Interviewer: The site holds a tyrosine on a strand, with an arginine and a glutamate nearby. It belongs to a bacterial reactive intermediate/imine deaminase: MKFLRTSSTFPFSAAVIHSGRTMEAVLTGIPPGGNAPVAGGADAEMREIFRQYDELLKQAGVDRTAVVSVRLYLQEVVRDIAKVNQVYREYFDNHPPNRRAYGVDLQTGMLVEAAIVAELP

The starting antibody Fv, numbered sequentially along each chain, is: VH: QVQLVQSGAEVKKPGASVKVSCKASGYTETLFQVSWVRQAPGQGIEWMGWINPDLGKTNYAQKVQGRVTMTTDRSTSTAYMDLRSLRSDDTAVYYCARKELELDWDGTPKEVTDVWGQGTTVTVSS VL: DVVMTQSPLSLPVTLGQPASISCRSSQSLSQNSGSNSLNWFQQRPGQSPRRLIYKVSNRDSGVPDRFSGSGSGTDFTLKISRVEAEDVGFYYCMQRVQGLSTFGGGTKVEIK

Co-folded model of the target and the binder:
């Protein structure tokens, strides 16, 4: 089991590789070392999530085509889903993974959080 | 369709702990955010917190912060609420609930959930 | 520290007549993340609560159209256009400020 981007301040890691076959990641729009999500709304938060995720993919030695599932959690899902989908479509282009999107309560200040699973060789 | 089934009534003494379970049945089994509320006899509803096991996150009401722990067991699709250092004013009916809105890609509602457990009576008496 | 105040606490009504329940928040809800995040719940005698209205005025699935919600800022109202026997019970407003929820004290609706 391998832990990626373990916080020196908080009791969590950005991603965990377990069983040597999958990488499970939970990400927010809070930049590493930051204390608040990036400004600019849900699309800005989604872009920051994907920026962080690209760094995790690089460390894992795979690319975006390894992603098998994405679960999106939005504070204002009805308001924001179209903007988030635009960023999402740009990111995955011709290789969209399985996806589900939910409206739920998130921690104060967050508009988007993502749980992402990738398959590793 | 979807049901939330809670554990049975509990009688506890002050200072003890209680752990209430909330099991999802039907086909919603693998992933859900669960909220917990309670209702003292003759009183209104009080929110206690939520857990999202997929995100690995919890959020607790300030009144119970430090005394409550919410957990899940994904293999059994069960959520738990553990309340410690019980006091007589913790006597209440405890409810779990799943309330979420799932959208399809095109933004149309796929599933709108408002499902509540049957309630668990916890009595704290000396 | 949002406080939700309901009035009246008890509302005896005649069958077929309208009923109106008021909910006031100590802070404007339109200034919080998530816009007007005011919900209404019904609890029939001996039953678990159920959501009637979300985001001020949207009826939840299966909720009769005799129920309507309105309001903004600090003042919100639930109306029942024609009270039926099955409407007896408690009604609660609830605000949701991103991750934190607060219920009102409740209003008992009963047939006189």

How much is known?

Designer: All structures and outcomes here are computed, not measured, so any effect on binding may be mistaken. Each step edits the template, the best design so far. Residues marked VH or VL are the antibody's; the rest are the target's.

Interviewer: What does VH N52L do, in CDR-H2?

Designer: It comes out behind in the prediction. VH Asn52 only grazes Tyr73, while leucine rests against Tyr73 and Val104. But VH Asp54 stops packing on Arg71, and VH Trp105 loses its Asn85 hydrogen bond and Tyr88 contact. Those losses may outweigh the gain.

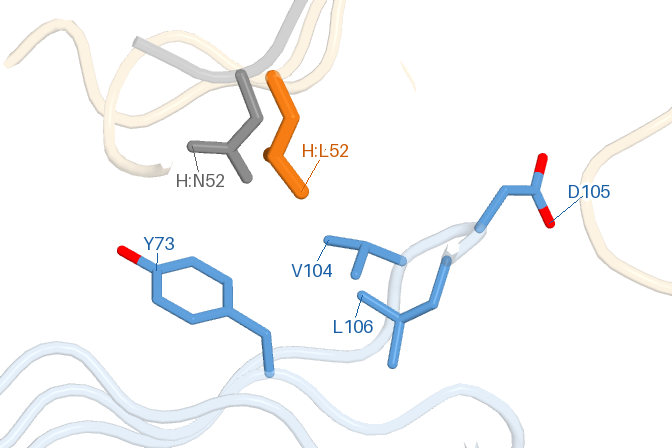
VH N52L beside target Tyr73 and Val104, with the old side chain gray, the new orange and the target blue. Only one of the repeated predictions is pictured each time, with dashes for its possible hydrogen bonds; the discussion ignores those that don't recur across predictions.

Interviewer: And VH N52Q with VH L101G?

Designer: The pair is far inferior by the score, with no reliable pose. In the template, VH Leu101 of CDR-H3 touches Val77 and pairs its backbone with Gly103. Glycine might loosen that arrangement, but either edit could be responsible.

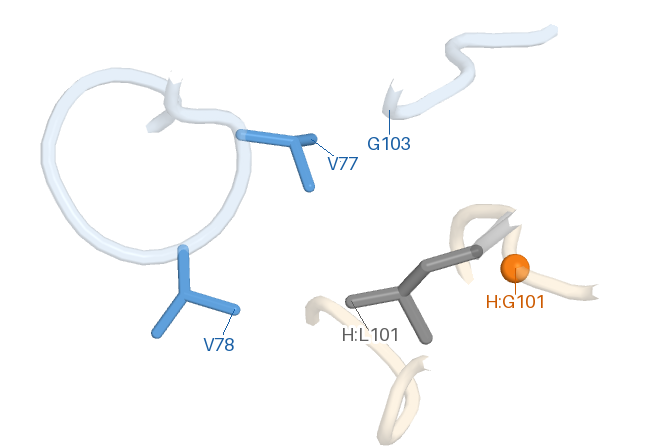
VH L101G with target Val77, Val78 and Gly103.

Interviewer: What about VL G99R, in CDR-L3?

Designer: That is inferior by the score. The glycine brushes Asp105 and Leu106; arginine lies against Thr108 instead and forms no salt bridge. VH Asp54 also loses its packing on Arg71, so the added bulk may shift the fit.

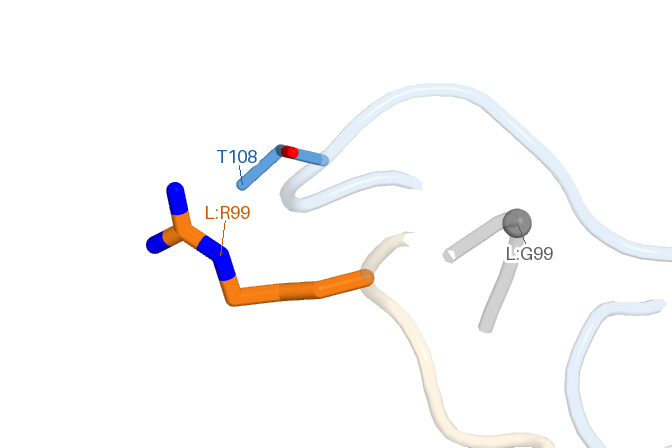
VL G99R near target Thr108, with the old binder laid onto the new pose.

Interviewer: How does VH L55R fare?

Designer: It comes out far behind in the prediction, without a dependable pose. VH Leu55 nestles against Val26, Tyr73 and Glu113. Despite the nearby glutamate, that partly greasy spot seems unsuited to a long, charged side chain.

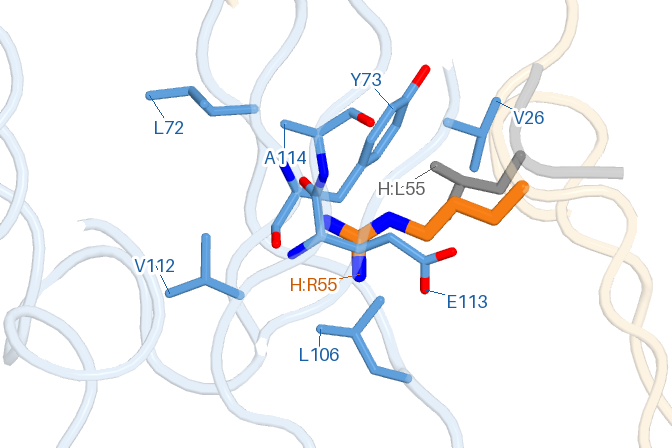
VH L55R laid onto the earlier pose, near target Val26, Tyr73 and Glu113.

Interviewer: Then VH L31I with VH L55G?

Designer: By the score they are far inferior, and the placement is uncertain. VH Leu31, in CDR-H1, normally leans on Arg71, and glycine removes the side chain at VH 55. Lost packing is plausible, though the effects can't be separated.

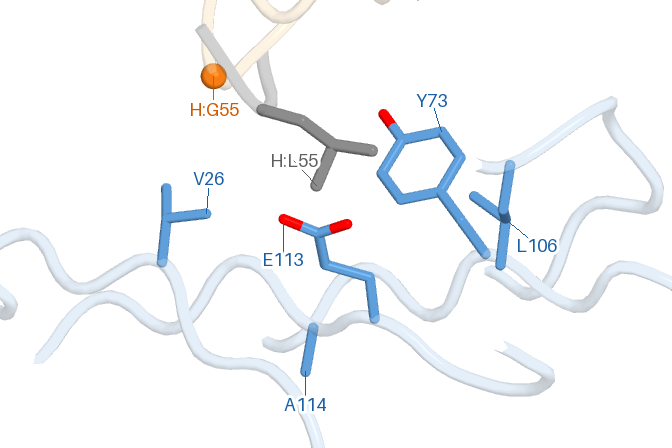
VH L55G laid onto the earlier pose, near target Val26, Tyr73 and Glu113.

Interviewer: What happens with VH K57R?

Designer: It comes out ahead in the prediction and becomes the template. Arginine keeps lysine's salt bridge to Glu113 and also packs against that residue, probably helped by its broad, flat charged group. VL Ser35 gains a hydrogen bond to Glu76 too.

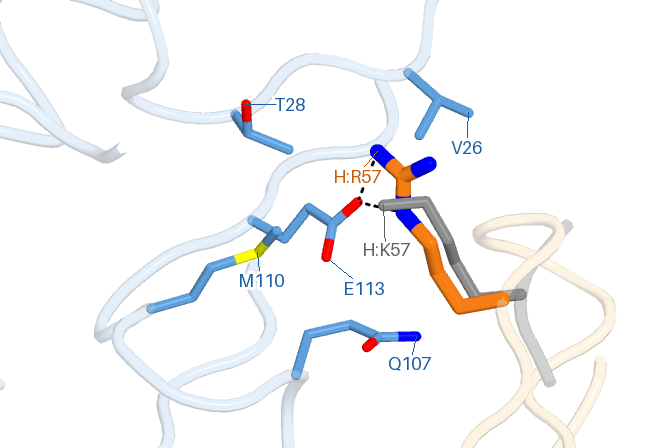
VH K57R with target Glu113, Thr28 and Gln107.

Interviewer: And VH K110M, in CDR-H3?

Designer: The score rates it inferior. VH Lys110 sits near the like-charged Arg100, while methionine makes no lasting target contact. Removing a repulsion would ordinarily help, so the contacts don't explain this.

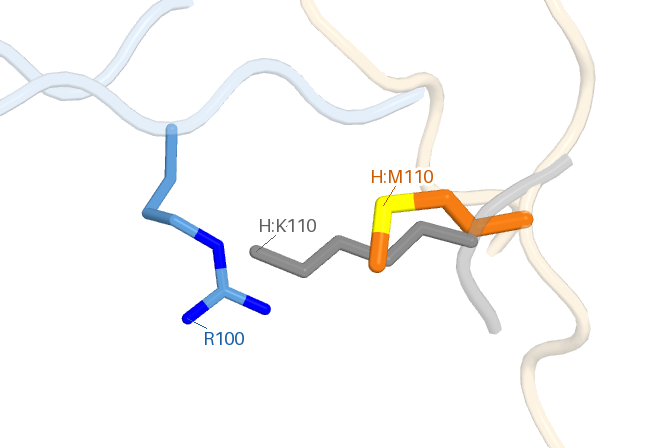
VH K110M with target Arg100.

Interviewer: What of VH L55Y with VL S33T?

Designer: Together they fall far behind in the prediction, and no trustworthy pose emerges. A ring may crowd the leucine's niche, or threonine may disturb the backbone hydrogen bond from VL Ser33, in CDR-L1, to Arg79.

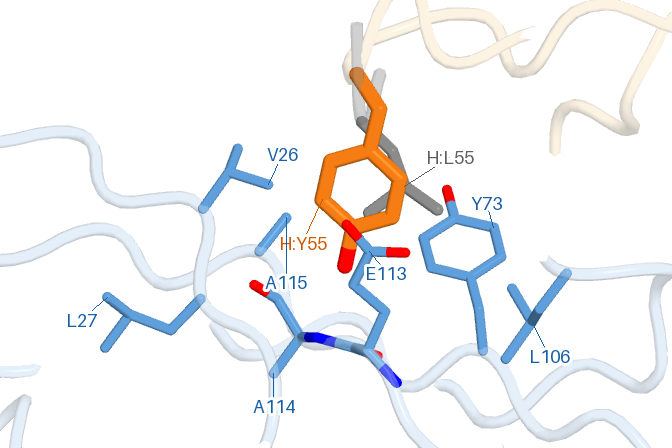
VH L55Y laid onto the earlier pose, near target Val26, Tyr73 and Glu113.

Interviewer: And VH L55I with VH L103G?

Designer: Far inferior by the score, with the pose unresolved. VH Leu103 covers Val77, Val78 and Ile81 and pairs its backbone with Ala101. Glycine gives up that hydrophobic cover, so we can't say whether isoleucine alone would be tolerated.

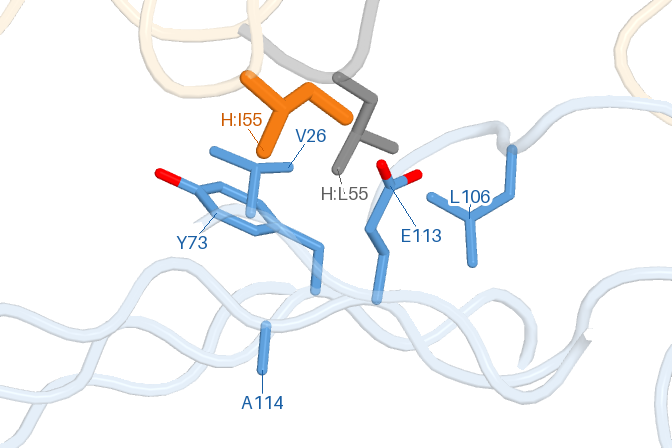
VH L55I with target Val26, Tyr73 and Glu113.

Interviewer: What does VH W105N do?

Designer: The prediction puts it behind. The CDR-H3 tryptophan spreads over Asn85, Tyr88, Arg89 and Arg99, whereas the smaller asparagine holds no stable contact. VH Glu102 also loses its salt bridge to Arg100, and VH Leu103 leaves Val78, suggesting that the ring steadies the loop.

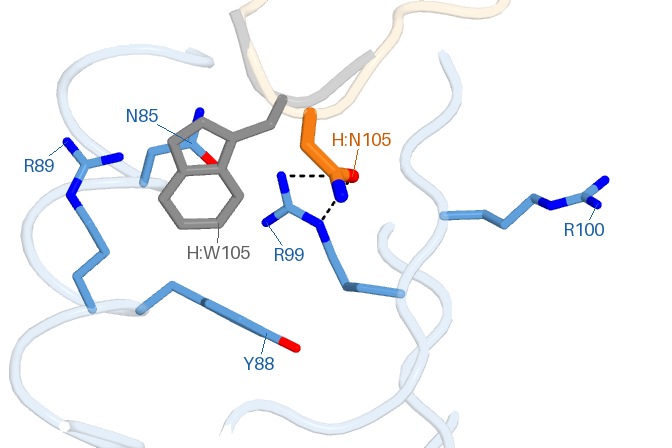
VH W105N with target Asn85, Tyr88, Arg89 and Arg99.

Interviewer: How about VH L55E with VH G107Y?

Designer: That variant comes out far behind in the prediction and has no credible pose. Glutamate could repel Glu113, and tyrosine may not fit where VH Gly107 skims Ile81. Neither is tested alone.

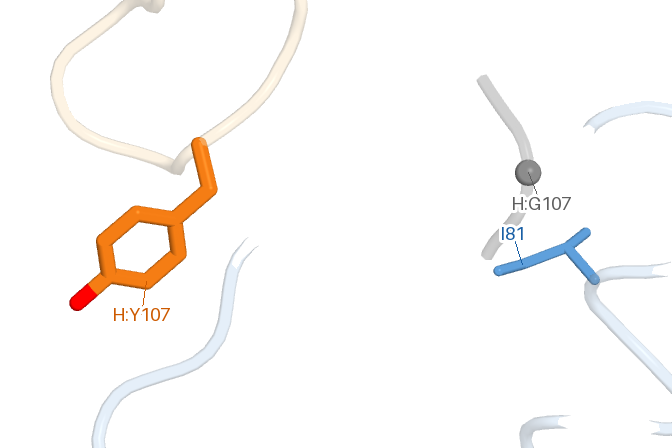
VH G107Y laid onto the earlier pose, near target Ile81.

Interviewer: And VH E100L with VH L103V?

Designer: This step is superior by the score, and both edits enter the template. VH Glu100 hardly touches the target, but leucine packs on Tyr102. Valine keeps Val77 and the backbone pairing with Ala101, trading Val78 and Ile81 for packing on Ala101. VH Leu101 settles against Gly103, and VH Lys110 is no longer close to Arg100. A snugger hydrophobic fit along the strand is plausible, though the credit can't be divided.

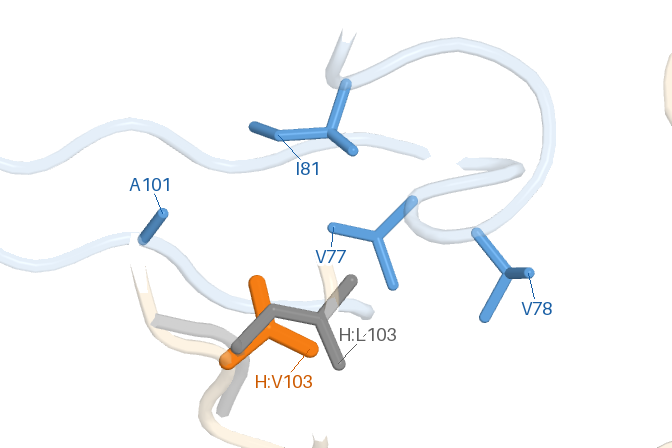
VH L103V with target Val77, Val78, Ile81 and Ala101.

Interviewer: What does VH N52L do on this template?

Designer: Here it comes out ahead in the prediction and is kept. Where asparagine grazes Tyr73, leucine packs on Val104, and VH Gln33 gains packing on Asp105. The earlier losses don't recur. The preceding step takes VH Gln33 off Val104, perhaps leaving that surface for leucine to cover.

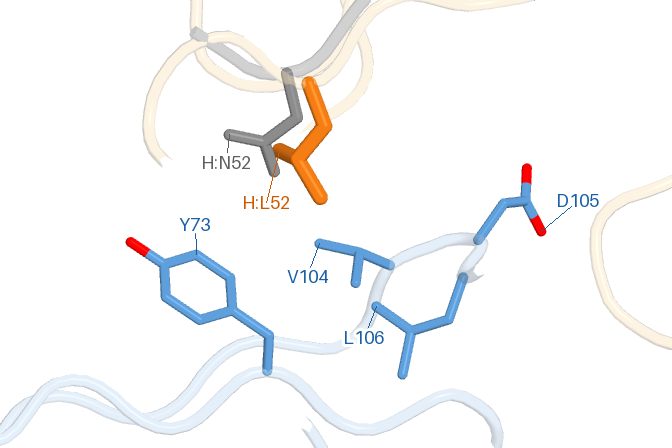
VH N52L with target Tyr73, Val104 and Asp105.

Interviewer: And VH Q33G, in CDR-H1?

Designer: It is far inferior by the score. Glutamine packs on Asp105 and hydrogen-bonds to its backbone; glycine does neither. The salt bridge from VH Lys99 to Asp105 also goes, and a new one from VH Glu29 to Arg100 apparently can't compensate.

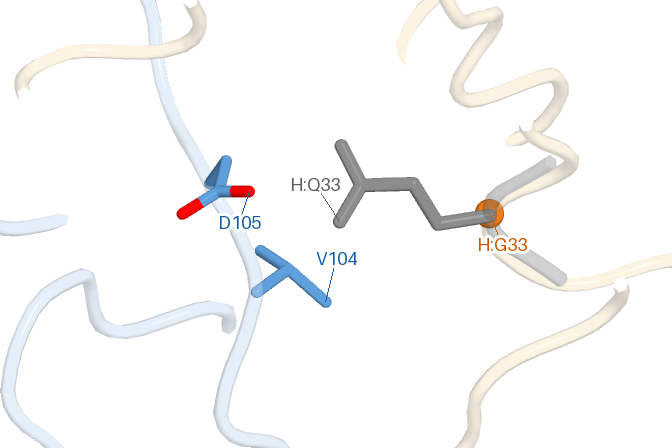
VH Q33G with target Val104 and Asp105.

Interviewer: What about VH L101M?

Designer: It is about level in the prediction, so leucine stays. Methionine keeps the packing on Val77 and Gly103 and the backbone pairing. Either hydrophobic side chain seems to serve, and added contacts elsewhere, such as VH Phe32 on Tyr73 and Val104, bring no clear gain.

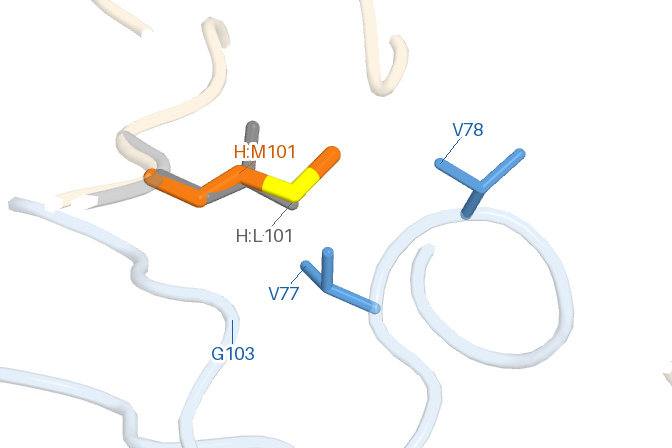
VH L101M with target Val77, Val78 and Gly103.

Interviewer: And VH W105Y?

Designer: The score is roughly unchanged, and the template keeps tryptophan. Tyrosine retains the backbone hydrogen bond to Asn85 and the packing on Asn85 and Arg99. It gives up packing on Tyr88 and Arg89 but hydrogen-bonds to Arg89, apparently a fair exchange.

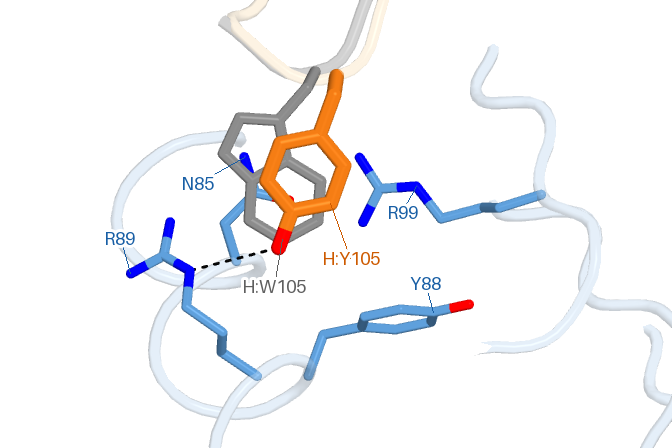
VH W105Y with target Asn85, Tyr88, Arg89 and Arg99.

Interviewer: Which design is best overall?

Designer: The one carrying VH N52L, K57R, E100L and L103V. It is far superior to the start by the score, with a confidently predicted interface: VH: QVQLVQSGAEVKKPGASVKVSCKASGYTETLFQVSWVRQAPGQGIEWMGWILPDLGRTNYAQKVQGRVTMTTDRSTSTAYMDLRSLRSDDTAVYYCARKLLEVDWDGTPKEVTDVWGQGTTVTVSS VL: DVVMTQSPLSLPVTLGQPASISCRSSQSLSQNSGSNSLNWFQQRPGQSPRRLIYKVSNRDSGVPDRFSGSGSGTDFTLKISRVEAEDVGFYYCMQRVQGLSTFGGGTKVEIK

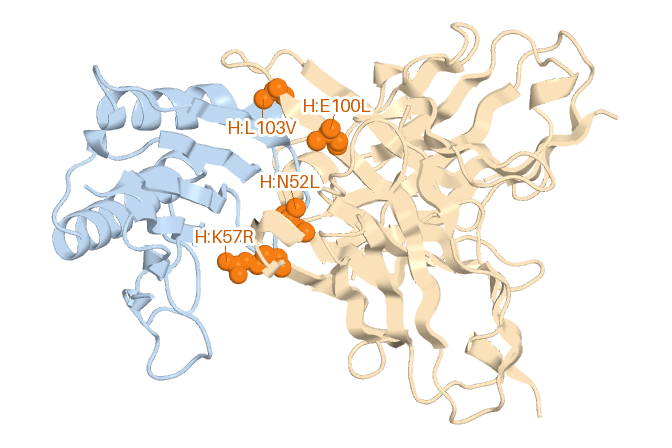
The final complex, with the target pale blue, the binder pale orange and side chains that differ from the start as orange spheres.

Interviewer: So what does this target want from a binder?

Designer: The predictions favor a CDR-H3 whose backbone pairs with Ala101 and Gly103, with hydrophobic side chains at VH 100, 101 and 103 covering Tyr102 and Val77, and an aromatic ring at VH 105 beside Asn85. In CDR-H2, they favor leucine at VH 55 against Tyr73, arginine at VH 57 for Glu113, and leucine at VH 52 on Val104, though only with the other retained edits present.

Asp105 is held by VH Gln33, VH Lys99 and VL Arg96. Further modelled salt bridges join VH Asp54 to Arg71, VH Glu102 to Arg100 and VL Lys55 to Glu76.

The predictions argue against glycine at VH 33, asparagine at VH 105, methionine at VH 110 and arginine at VL 99. Every variant replacing VH Leu55 falls far behind, although only arginine is tested alone.